# Reading a designed interface: a minibinder against a GAF domain

The target is a GAF domain protein from the Terrabacteria group; the sequence shown may be just one domain of it. GAF domains are a widespread family, many of which bind small molecules.

Target sequence: MDMTILEQQTRSLLEETDFIAATSNLTAFMNQLFPNINWIGFYFVKNNELVLGPFQGKIACTHIPFEKGICGRCYREKRLLNIPDVLSIQDHIACDSASRSELCIPILKENNCIGMLDIDAPIKNRFTKEDEKKASLIVSLYEKAIQEHRWF

The binder is a 65-residue minibinder, and this is the first template, the design that each new version must beat.

Starting binder sequence: SPILSVEEQRRAVDEVRAGPPDYEAAVALFQRIYREHEAAPGDPERRRQLLRLLHIMIRYTVQIQ

Structure prediction before any mutation:
């Protein structure tokens, strides 16, 4: 997919000013953008923990402590984590037993992590550098939408 | 000022209603309307057209996967 088209598609979805509506349609779009994934969604910081936001896939953990899991690590380290084998991670939380690899990208506001985009796949090493680039572009546009629409 | 004339804008509406015949046509129409929208945002009709074309492009992408 051309990155110019991806940017235009994402910007069009993020013109929606309602937080839930915009984020929900963005997850639906991304779920079709990335082949061979089994979960894609958001977690947001609320009351000193990560709370489940809009997503596509099977039911998931609703609350994740900051000290646990790949999402907790993403919150603490404030950087993209591309995990080629989730079963090799000692602190893995098995919210979906079918997941084998994971891509987690923090959503930042003024250098604070306010949430993350999280993508799981049922095979190891699913997420390439190109996938990181696409997902990072979407997150950067989402961060701008947060600011423009005054979400959070 | 609009990039497209009134007649060109009406033709774009008709093309969206008819439905582009394939992915390439859908992308081309989306980008024509996107440029007009970017230059003069705030038209609710162009916003609806962009969202409709986005649904159409997704449908074509799903069919080839």
């Amino acid at each position: 997919m051309d990155m110019t088209i991806l940017e235009q598609q994402t910007r069009s979805l993020l013109e929606e000013t309602d937080f839930i509506a915009a984020t929900s349609n963005l997850t639906a779009f991304m779920n079709q953008l990335f082949p061979n994934i089994n979960w894609i969604g958001f977690y947001f910081v609320k009351n000193n923990e990560l709370v489940l936001g809009p997503f596509q896939g099977k039911i998931a953990c609703t609350h994740i402590p900051f000290e646990k899991g790949i999402c907790g690590r993403c919150y603490r380290e404030k950087r993209l984590l591309n995990i080629p084998d989730v079963l090799s991670i000692q602190d893995h939380i098995a919210c979906d037993s079918a997941s084998r690899s994971e891509l987690c990208i923090p959503i930042l506001k003024e250098n604070n992590c306010i949430g993350m985009l999280d993508i799981d796949a049922p095979i190891k090493n699913r997420f390439t550098k190109e996938d990181e680039k696409k997902a990072s572009l979407i997150v950067s546009l989402y961060e701008k939408a947060i600011q423009e629409h005054r979400w959070f | 000022s609009p990039i497209l004339s009134v007649e060109e804008q009406r033709r774009a509406v008709d093309e969206v209603r008819a439905g582009p015949p394939d992915y390439e046509a859908a992308v081309a129409l989306f980008q024509r309307i996107y440029r007009e929208h970017e230059a003069a945002p705030g038209d609710p009709e162009r916003r609806r057209q962009l969202l409709r074309l986005l649904h159409i492009m997704i449908r074509y992408t799903v069919q080839i996967q």

The site lies mostly on two stretches of target helix. One carries I5, Q8, Q9, R11, S12 and L13; the other carries N25, F29, Q32 and L33. Loop residues D2, E15, E16 and P35 complete it. It is a mixed surface: greasy at I5, L13, F29 and L33, rich in glutamine, and acidic at D2, E15 and E16.

No one has measured binding here: the structures and the outcomes alike are computed by a structure prediction model. At the outset, that model finds no reliable placement for the binder on the target.

## Step 1: F30T, Q31I, V62Y

Binder helix 2 trades a phenylalanine for a small polar threonine and a glutamine for a greasy isoleucine, while helix 3 gains a tyrosine. Does this trio help?

Result: it ranks worse than the template, which stays as it was. Neither version has a dependable pose, so no contacts can explain the drop, and the three mutations can't be told apart.

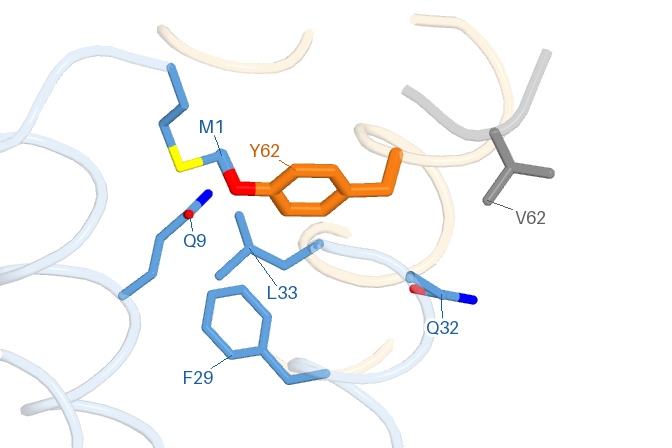
Close-up of V62Y, with the old side chain in gray, the new one in orange, and the target's M1, Q9, F29, Q32 and L33 in blue. Here and below, any dashes link polar atoms that lie close in one sampled model; the discussion ignores those that don't recur across predictions.

## Step 2: Q31N, R47Q, Q65R

Q31N shortens a side chain on helix 2, R47Q removes a positive charge from helix 3, and Q65R adds one at the chain's end. What happens to the ranking?

Result: computed binding goes down, and the template is kept. The pose is still unsettled before and after, so the contacts give no reason.

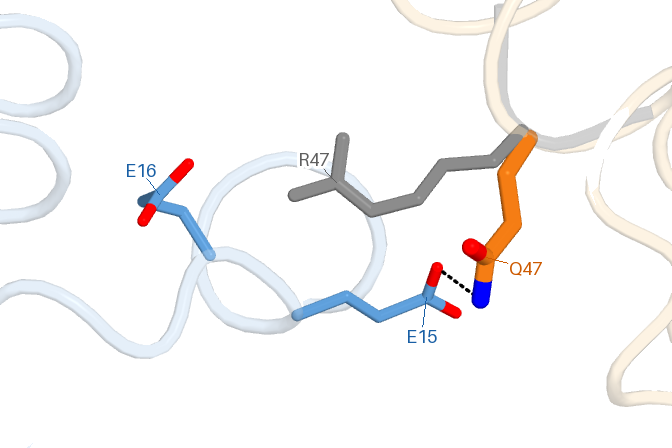
Close-up of R47Q, with the target's E15 and E16 drawn.

## Step 3: R47M, L50F, I58F

All three mutations are on binder helix 3. Arginine becomes methionine, and two aliphatic residues become phenylalanine. Is a greasier, more aromatic helix an improvement?

Result: no, this version is predicted to weaken binding, and the template is unchanged. Again there is no trustworthy pose on either side of the comparison, so the cause stays open.

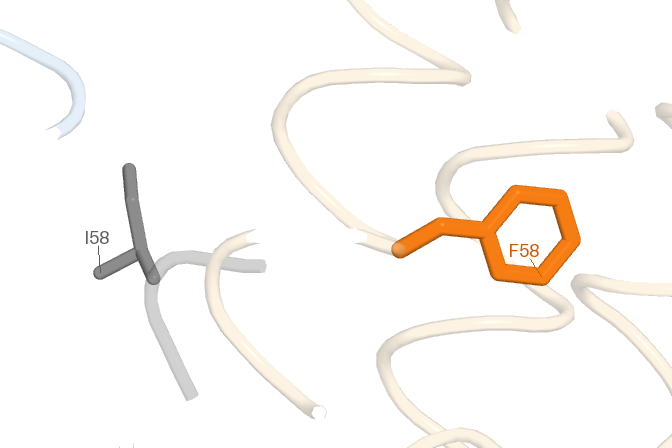
Close-up of I58F, with the old binder laid onto the new pose; no target residue is close enough to be drawn.

## Step 4: Y34F

Now a single mutation on helix 2 removes only the hydroxyl of a tyrosine and keeps its ring. Can so small a change matter?

Result: it ranks better, and Y34F is carried forward. The model now offers a usable pose, in which binder F34 rests against the target's Q8. A flat ring can plausibly cover the side chain of a glutamine, but with no earlier pose to compare, the contacts don't show why losing the hydroxyl helps.

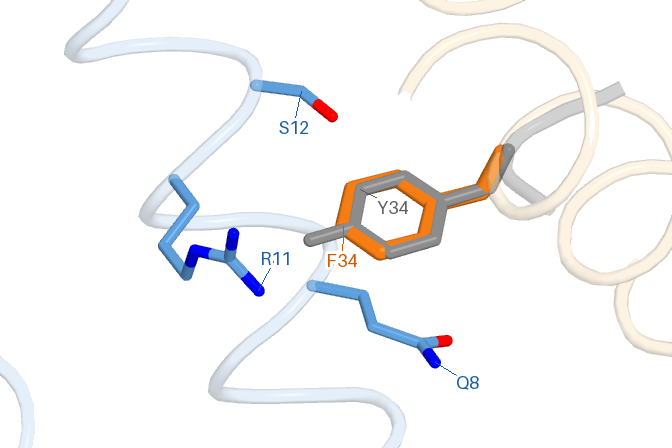
Close-up of Y34F, with the target's Q8, R11 and S12 drawn.

## Step 5: V27K, F34Y, H37N

Three helix 2 positions change: valine becomes lysine, position 34 returns to tyrosine, and histidine becomes asparagine. Better or worse than the template with F34?

Result: the set is predicted to boost binding, and all three mutations are kept. V27 touched the target's I5; K27 still does, and adds a salt bridge with the target's D2. Y34 lies against the target's Q8 just as F34 did, and N37 keeps the hydrogen bond to the target's E15 that H37 made. Elsewhere, binder E38 loses a salt bridge with the target's R11, and M57 loses its contact with the target's Q9. The new charge pairing at K27 is a likely contributor, though the mutations were not separated.

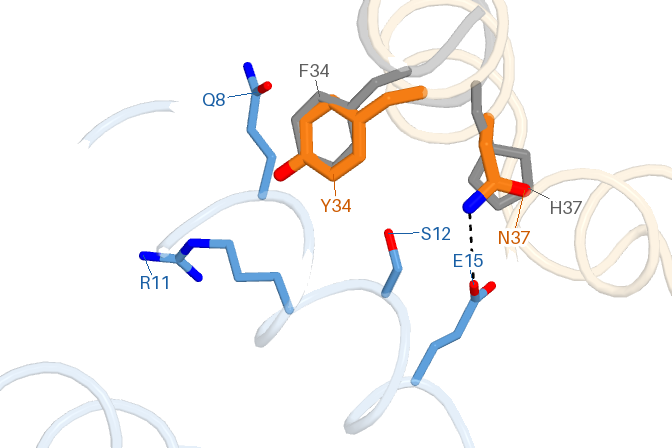
Close-up of F34Y and H37N, with the target's Q8, R11, S12 and E15 drawn.

## Step 6: R47S

On helix 3, a long, positively charged arginine becomes a short, neutral serine. Does the interface miss it?

Result: computed binding goes down, so R47 stays. In the template, R47 lies along the target's E15 and forms a salt bridge with the target's E16. S47 manages only a hydrogen bond to E15, and N37's own bond to E15 disappears. The probable reason is the lost positive charge beside two acids.

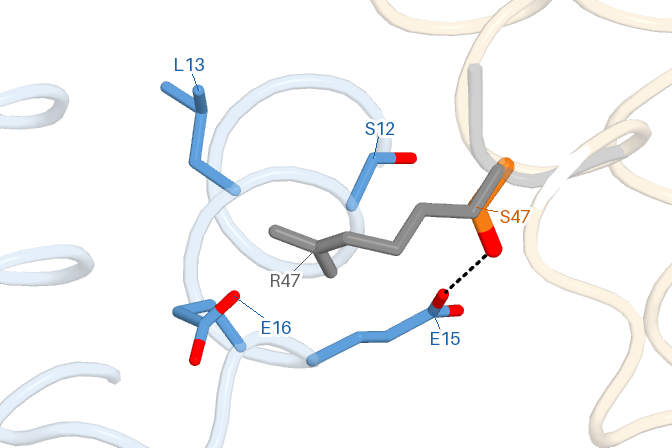
Close-up of R47S, with the target's S12, L13, E15 and E16 drawn.

## Step 7: L54I

Leucine and isoleucine have the same atoms in a different arrangement. Does the swap on helix 3 register at all?

Result: yes, L54I ranks better and joins the template. Both side chains touch the target's Q9, L13 and F29. Around them, binder L51 gains contact with the target's L13, while F30 and M57 each lose contact with the target's I5. This is a reshuffle rather than a clear gain, so the contacts only hint that the branched shape fits better.

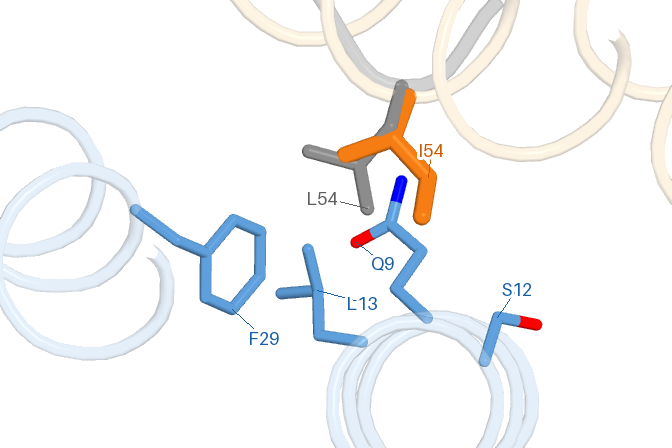
Close-up of L54I, with the target's Q9, S12, L13 and F29 drawn.

## Step 8: P41Y, I54Q, I58Q

A loop proline becomes tyrosine, and two helix 3 isoleucines become glutamine. Would more polarity suit this glutamine-rich site?

Result: computed binding goes down by a large margin, and the template stands. Before, I54 touched the target's Q9, L13 and F29, I58 touched F29 and Q32, and P41 only grazed E15. Afterwards the model has no reliable pose. Placing two polar side chains against greasy L13 and F29 is a likely cause, although P41Y may also play a part.

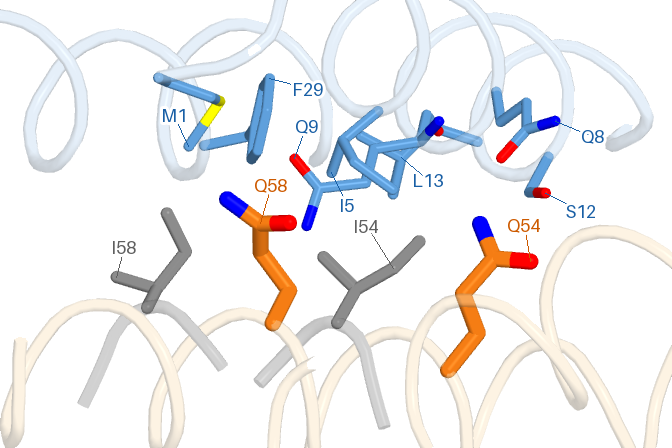
Close-up of I58Q and I54Q, with the variant laid onto the earlier design's pose and the target's M1, I5, Q8, Q9, S12, L13 and F29 drawn.

## Step 9: Q31F

On helix 2, a glutamine becomes a large aromatic phenylalanine. Is extra greasy surface worth more than an amide here?

Result: this mutation ranks far worse, and Q31 is retained. Q31 touches the target's I5 and hydrogen-bonds to the target's Q8. F31 touches both residues but cannot make that side-chain hydrogen bond, which may be the main cost. N37's bond to the target's E15 is lost as well.

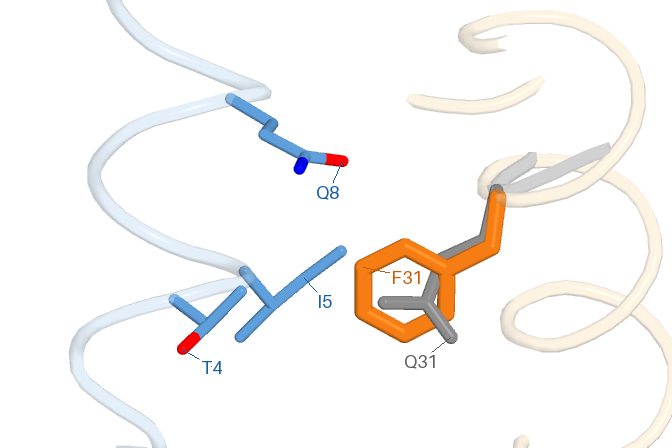
Close-up of Q31F, with the target's T4, I5 and Q8 drawn.

## Step 10: I3V

Near the start of the binder, in a loop, isoleucine loses one carbon. Does the prediction notice?

Result: hardly; predicted binding is about the same, and the template keeps I3. Neither side chain holds a steady contact with the target, which fits the flat outcome.

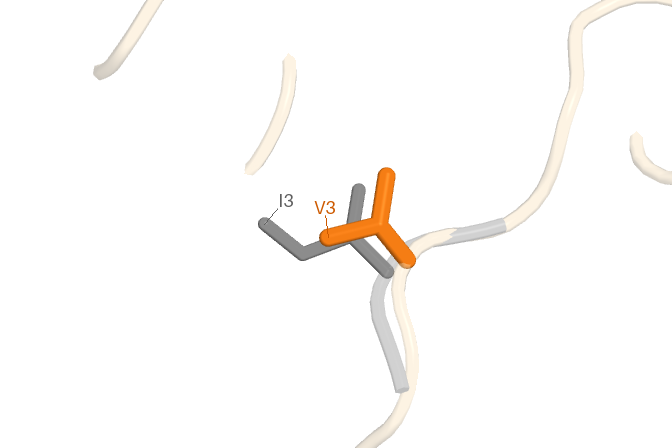
Close-up of I3V; no target residue is close enough to be drawn.

## Step 11: K27L, I54L, I58K

Helix 2 gives up a lysine for leucine. On helix 3, position 54 returns to leucine and position 58 becomes lysine. How does the combination fare?

Result: it is predicted to weaken binding severely, and none of it is kept. K27 had touched the target's I5, I54 the target's Q9, L13 and F29, and I58 the target's F29 and Q32; now no reliable pose remains. A charged lysine facing F29 is a reasonable suspect, but the step doesn't isolate it.

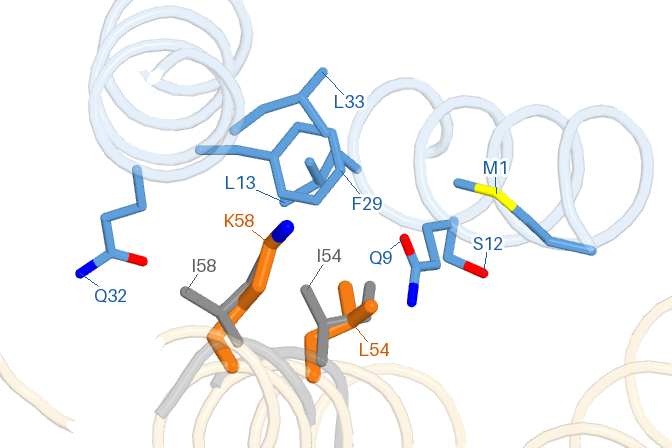
Close-up of I54L and I58K, with the target's M1, Q9, S12, L13, F29, Q32 and L33 drawn.

## Step 12: F30T, Q31F, Y34L

Three neighbors on helix 2 change together: one aromatic ring shifts along by a position, and another gives way to leucine. Can the helix tolerate this?

Result: computed binding falls far below the template, which is unchanged. F30 had rested on the target's Q8 and Q9, Q31 had touched I5 and hydrogen-bonded to Q8, and Y34 had covered Q8. The dependable pose is gone, perhaps because the aromatic and amide groups no longer sit where the glutamines can meet them.

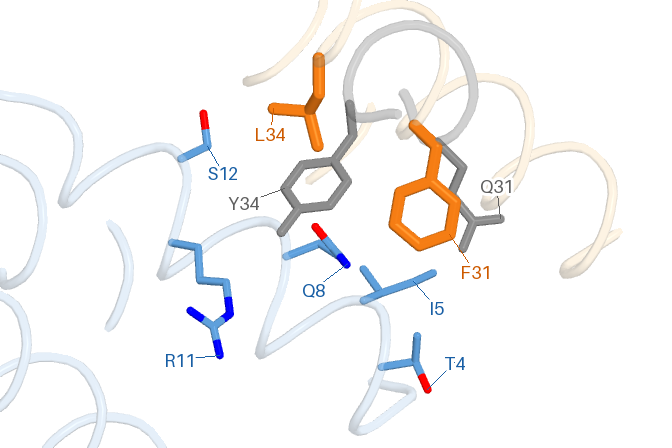
Close-up of Q31F and Y34L, with the target's T4, I5, Q8, R11 and S12 drawn.

## Step 13: F30Y, L51Y, M57Y

One tyrosine is placed on helix 2 and two on helix 3. Do more rings and hydroxyls mean a better interface?

Result: the trio ranks far worse and is set aside, even though its contact list grows. Y30 keeps F30's contacts with the target's Q8 and Q9 and adds hydrogen bonds to their backbone and to S12. Y51 still touches L13, and Y57 now lies against M1, I5 and Q9, where M57 had only a glancing touch. The losses are Q31's bond to Q8 and N37's bond to E15. These contacts don't account for so large a drop; crowding from the added bulk is one possibility.

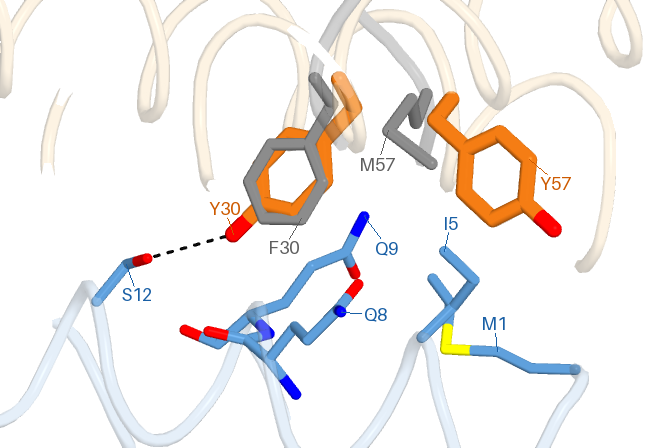
Close-up of F30Y and M57Y, with the target's M1, I5, Q8, Q9 and S12 drawn.

## Step 14: H55Q, I58L, V62Q

Helix 3 takes two glutamines, with an isoleucine-to-leucine swap between them. Is this an advance on the template?

Result: it is predicted to strengthen binding, and all three mutations are carried forward. L58 touches the target's F29 and Q32 just as I58 did. V62 had no steady contact, whereas Q62 hydrogen-bonds to the backbone of the target's Q32. Q55, like H55, touches nothing steadily. The new polar contact may help, but the trio can't be split.

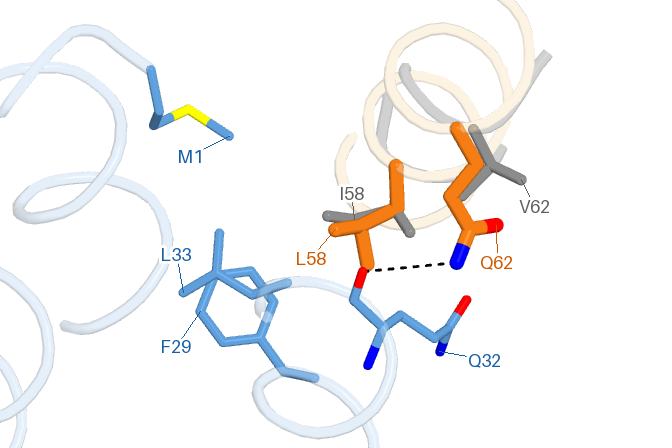
Close-up of I58L and V62Q, with the target's M1, F29, Q32 and L33 drawn.

## Step 15: R17I

Helix 1 loses a charged arginine and gains a greasy isoleucine. Does the interface respond?

Result: predicted binding holds level, and R17 remains in the template. Neither residue makes a steady contact with the target, in keeping with the lack of change.

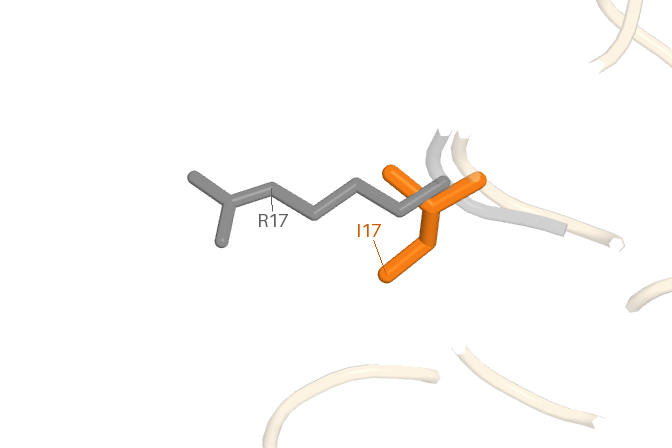
Close-up of R17I; no target residue is close enough to be drawn.

## Step 16: F30D

On helix 2, a phenylalanine becomes a small, negatively charged aspartate. What does the site make of it?

Result: F30D is predicted to diminish binding drastically, so F30 stays. F30 had rested on the target's Q8 and Q9; with D30, the model no longer finds a reliable pose. Losing a broad aromatic surface in exchange for a charge is the likely reason.

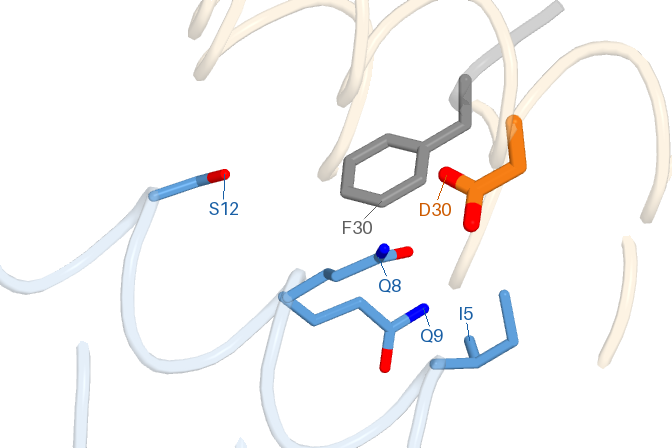
Close-up of F30D, with the variant laid onto the earlier design's pose and the target's I5, Q8, Q9 and S12 drawn.

## Step 17: V6S, R59E, Y60I

Helix 1 takes a serine; on helix 3, an arginine becomes glutamate and a tyrosine becomes isoleucine. Do these mutations change the ranking?

Result: computed binding goes up, and all three enter the template. None of the old or new side chains has a steady contact with the target. Nearby, Q55 gains a hydrogen bond to the target's Q32 while Q62 loses its bond to that residue's backbone. That is close to an even trade, so the contacts leave the gain unexplained.

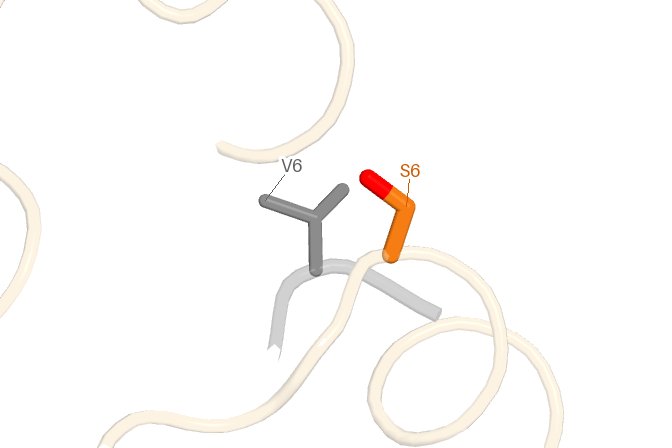
Close-up of V6S; no target residue is close enough to be drawn.

## Step 18: N37H

Position 37 on helix 2 returns to histidine. Is the ring better than asparagine's compact amide?

Result: the two rank about the same, and the template keeps N37. Both hydrogen-bond to the target's E15, and H37 also lies against it. Elsewhere, F30 and M57 gain contact with the target's I5, and R47 with E16, yet these extras bring no predicted benefit.

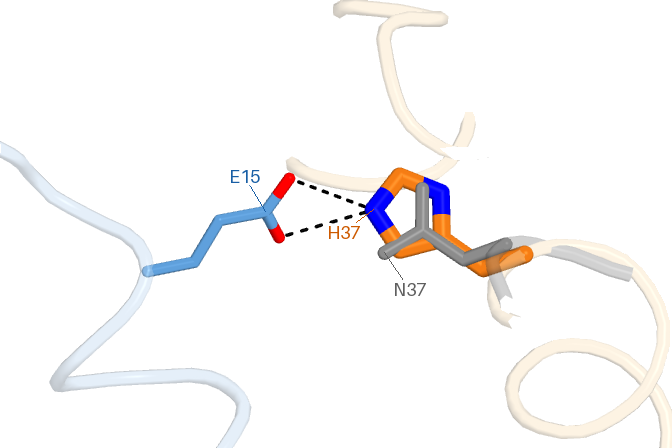
Close-up of N37H, with the target's E15 drawn.

## The best design

The overall best is the template set by V6S, R59E and Y60I. Relative to the start it carries V6S, V27K, H37N, L54I, H55Q, I58L, R59E, Y60I and V62Q. It ranks far better than the starting design, and its computed interface is confident.

Final binder sequence: SPILSSEEQRRAVDEVRAGPPDYEAAKALFQRIYRENEAAPGDPERRRQLLRLIQIMLEITQQIQ

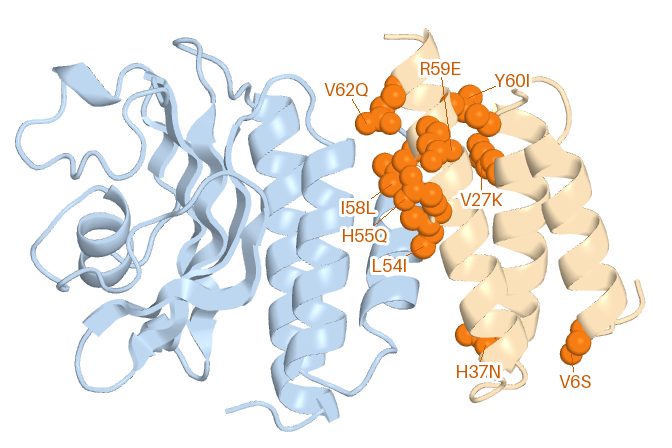
The whole final complex, with the target in pale blue, the binder in pale orange, and the side chains that differ from the start as orange spheres.

## What this target wants from a binder

The predictions favor a binder whose helices 2 and 3 share the work. On helix 2, position 30 calls for phenylalanine against the target's Q8 and Q9: aspartate alone is very costly, and the sets containing threonine or tyrosine also lose. Position 31 favors glutamine, which touches I5 and bonds to Q8; phenylalanine alone does badly. Position 34 seems to want an aromatic ring over Q8, since both phenylalanine and tyrosine appear in improved designs, while leucine was tried only in a losing set. Lysine at 27 suits the surface near I5 and D2, and either asparagine or histidine serves at 37, beside E15.

On helix 3, arginine at 47 matches the acidic pair E15 and E16, and replacing it with serine alone weakens the prediction. Positions 54 and 58 need aliphatic side chains against L13 and F29. Isoleucine beats leucine at 54 when tested alone; at 58 leucine came in with a winning set, while glutamine, lysine and phenylalanine appeared only in losing ones. Leucine at 51 adds to the contact with L13, and glutamine at 55 can reach Q32.

What the predictions advise against is polar or charged groups facing the greasy patch, loss of the positive charge near the acids, and aromatic bulk added for its own sake. A longer contact list is no guarantee of a better ranking. Positions away from the target, such as 3 and 17, tolerate single changes, yet the gain from V6S, R59E and Y60I is a reminder that contacts don't explain everything.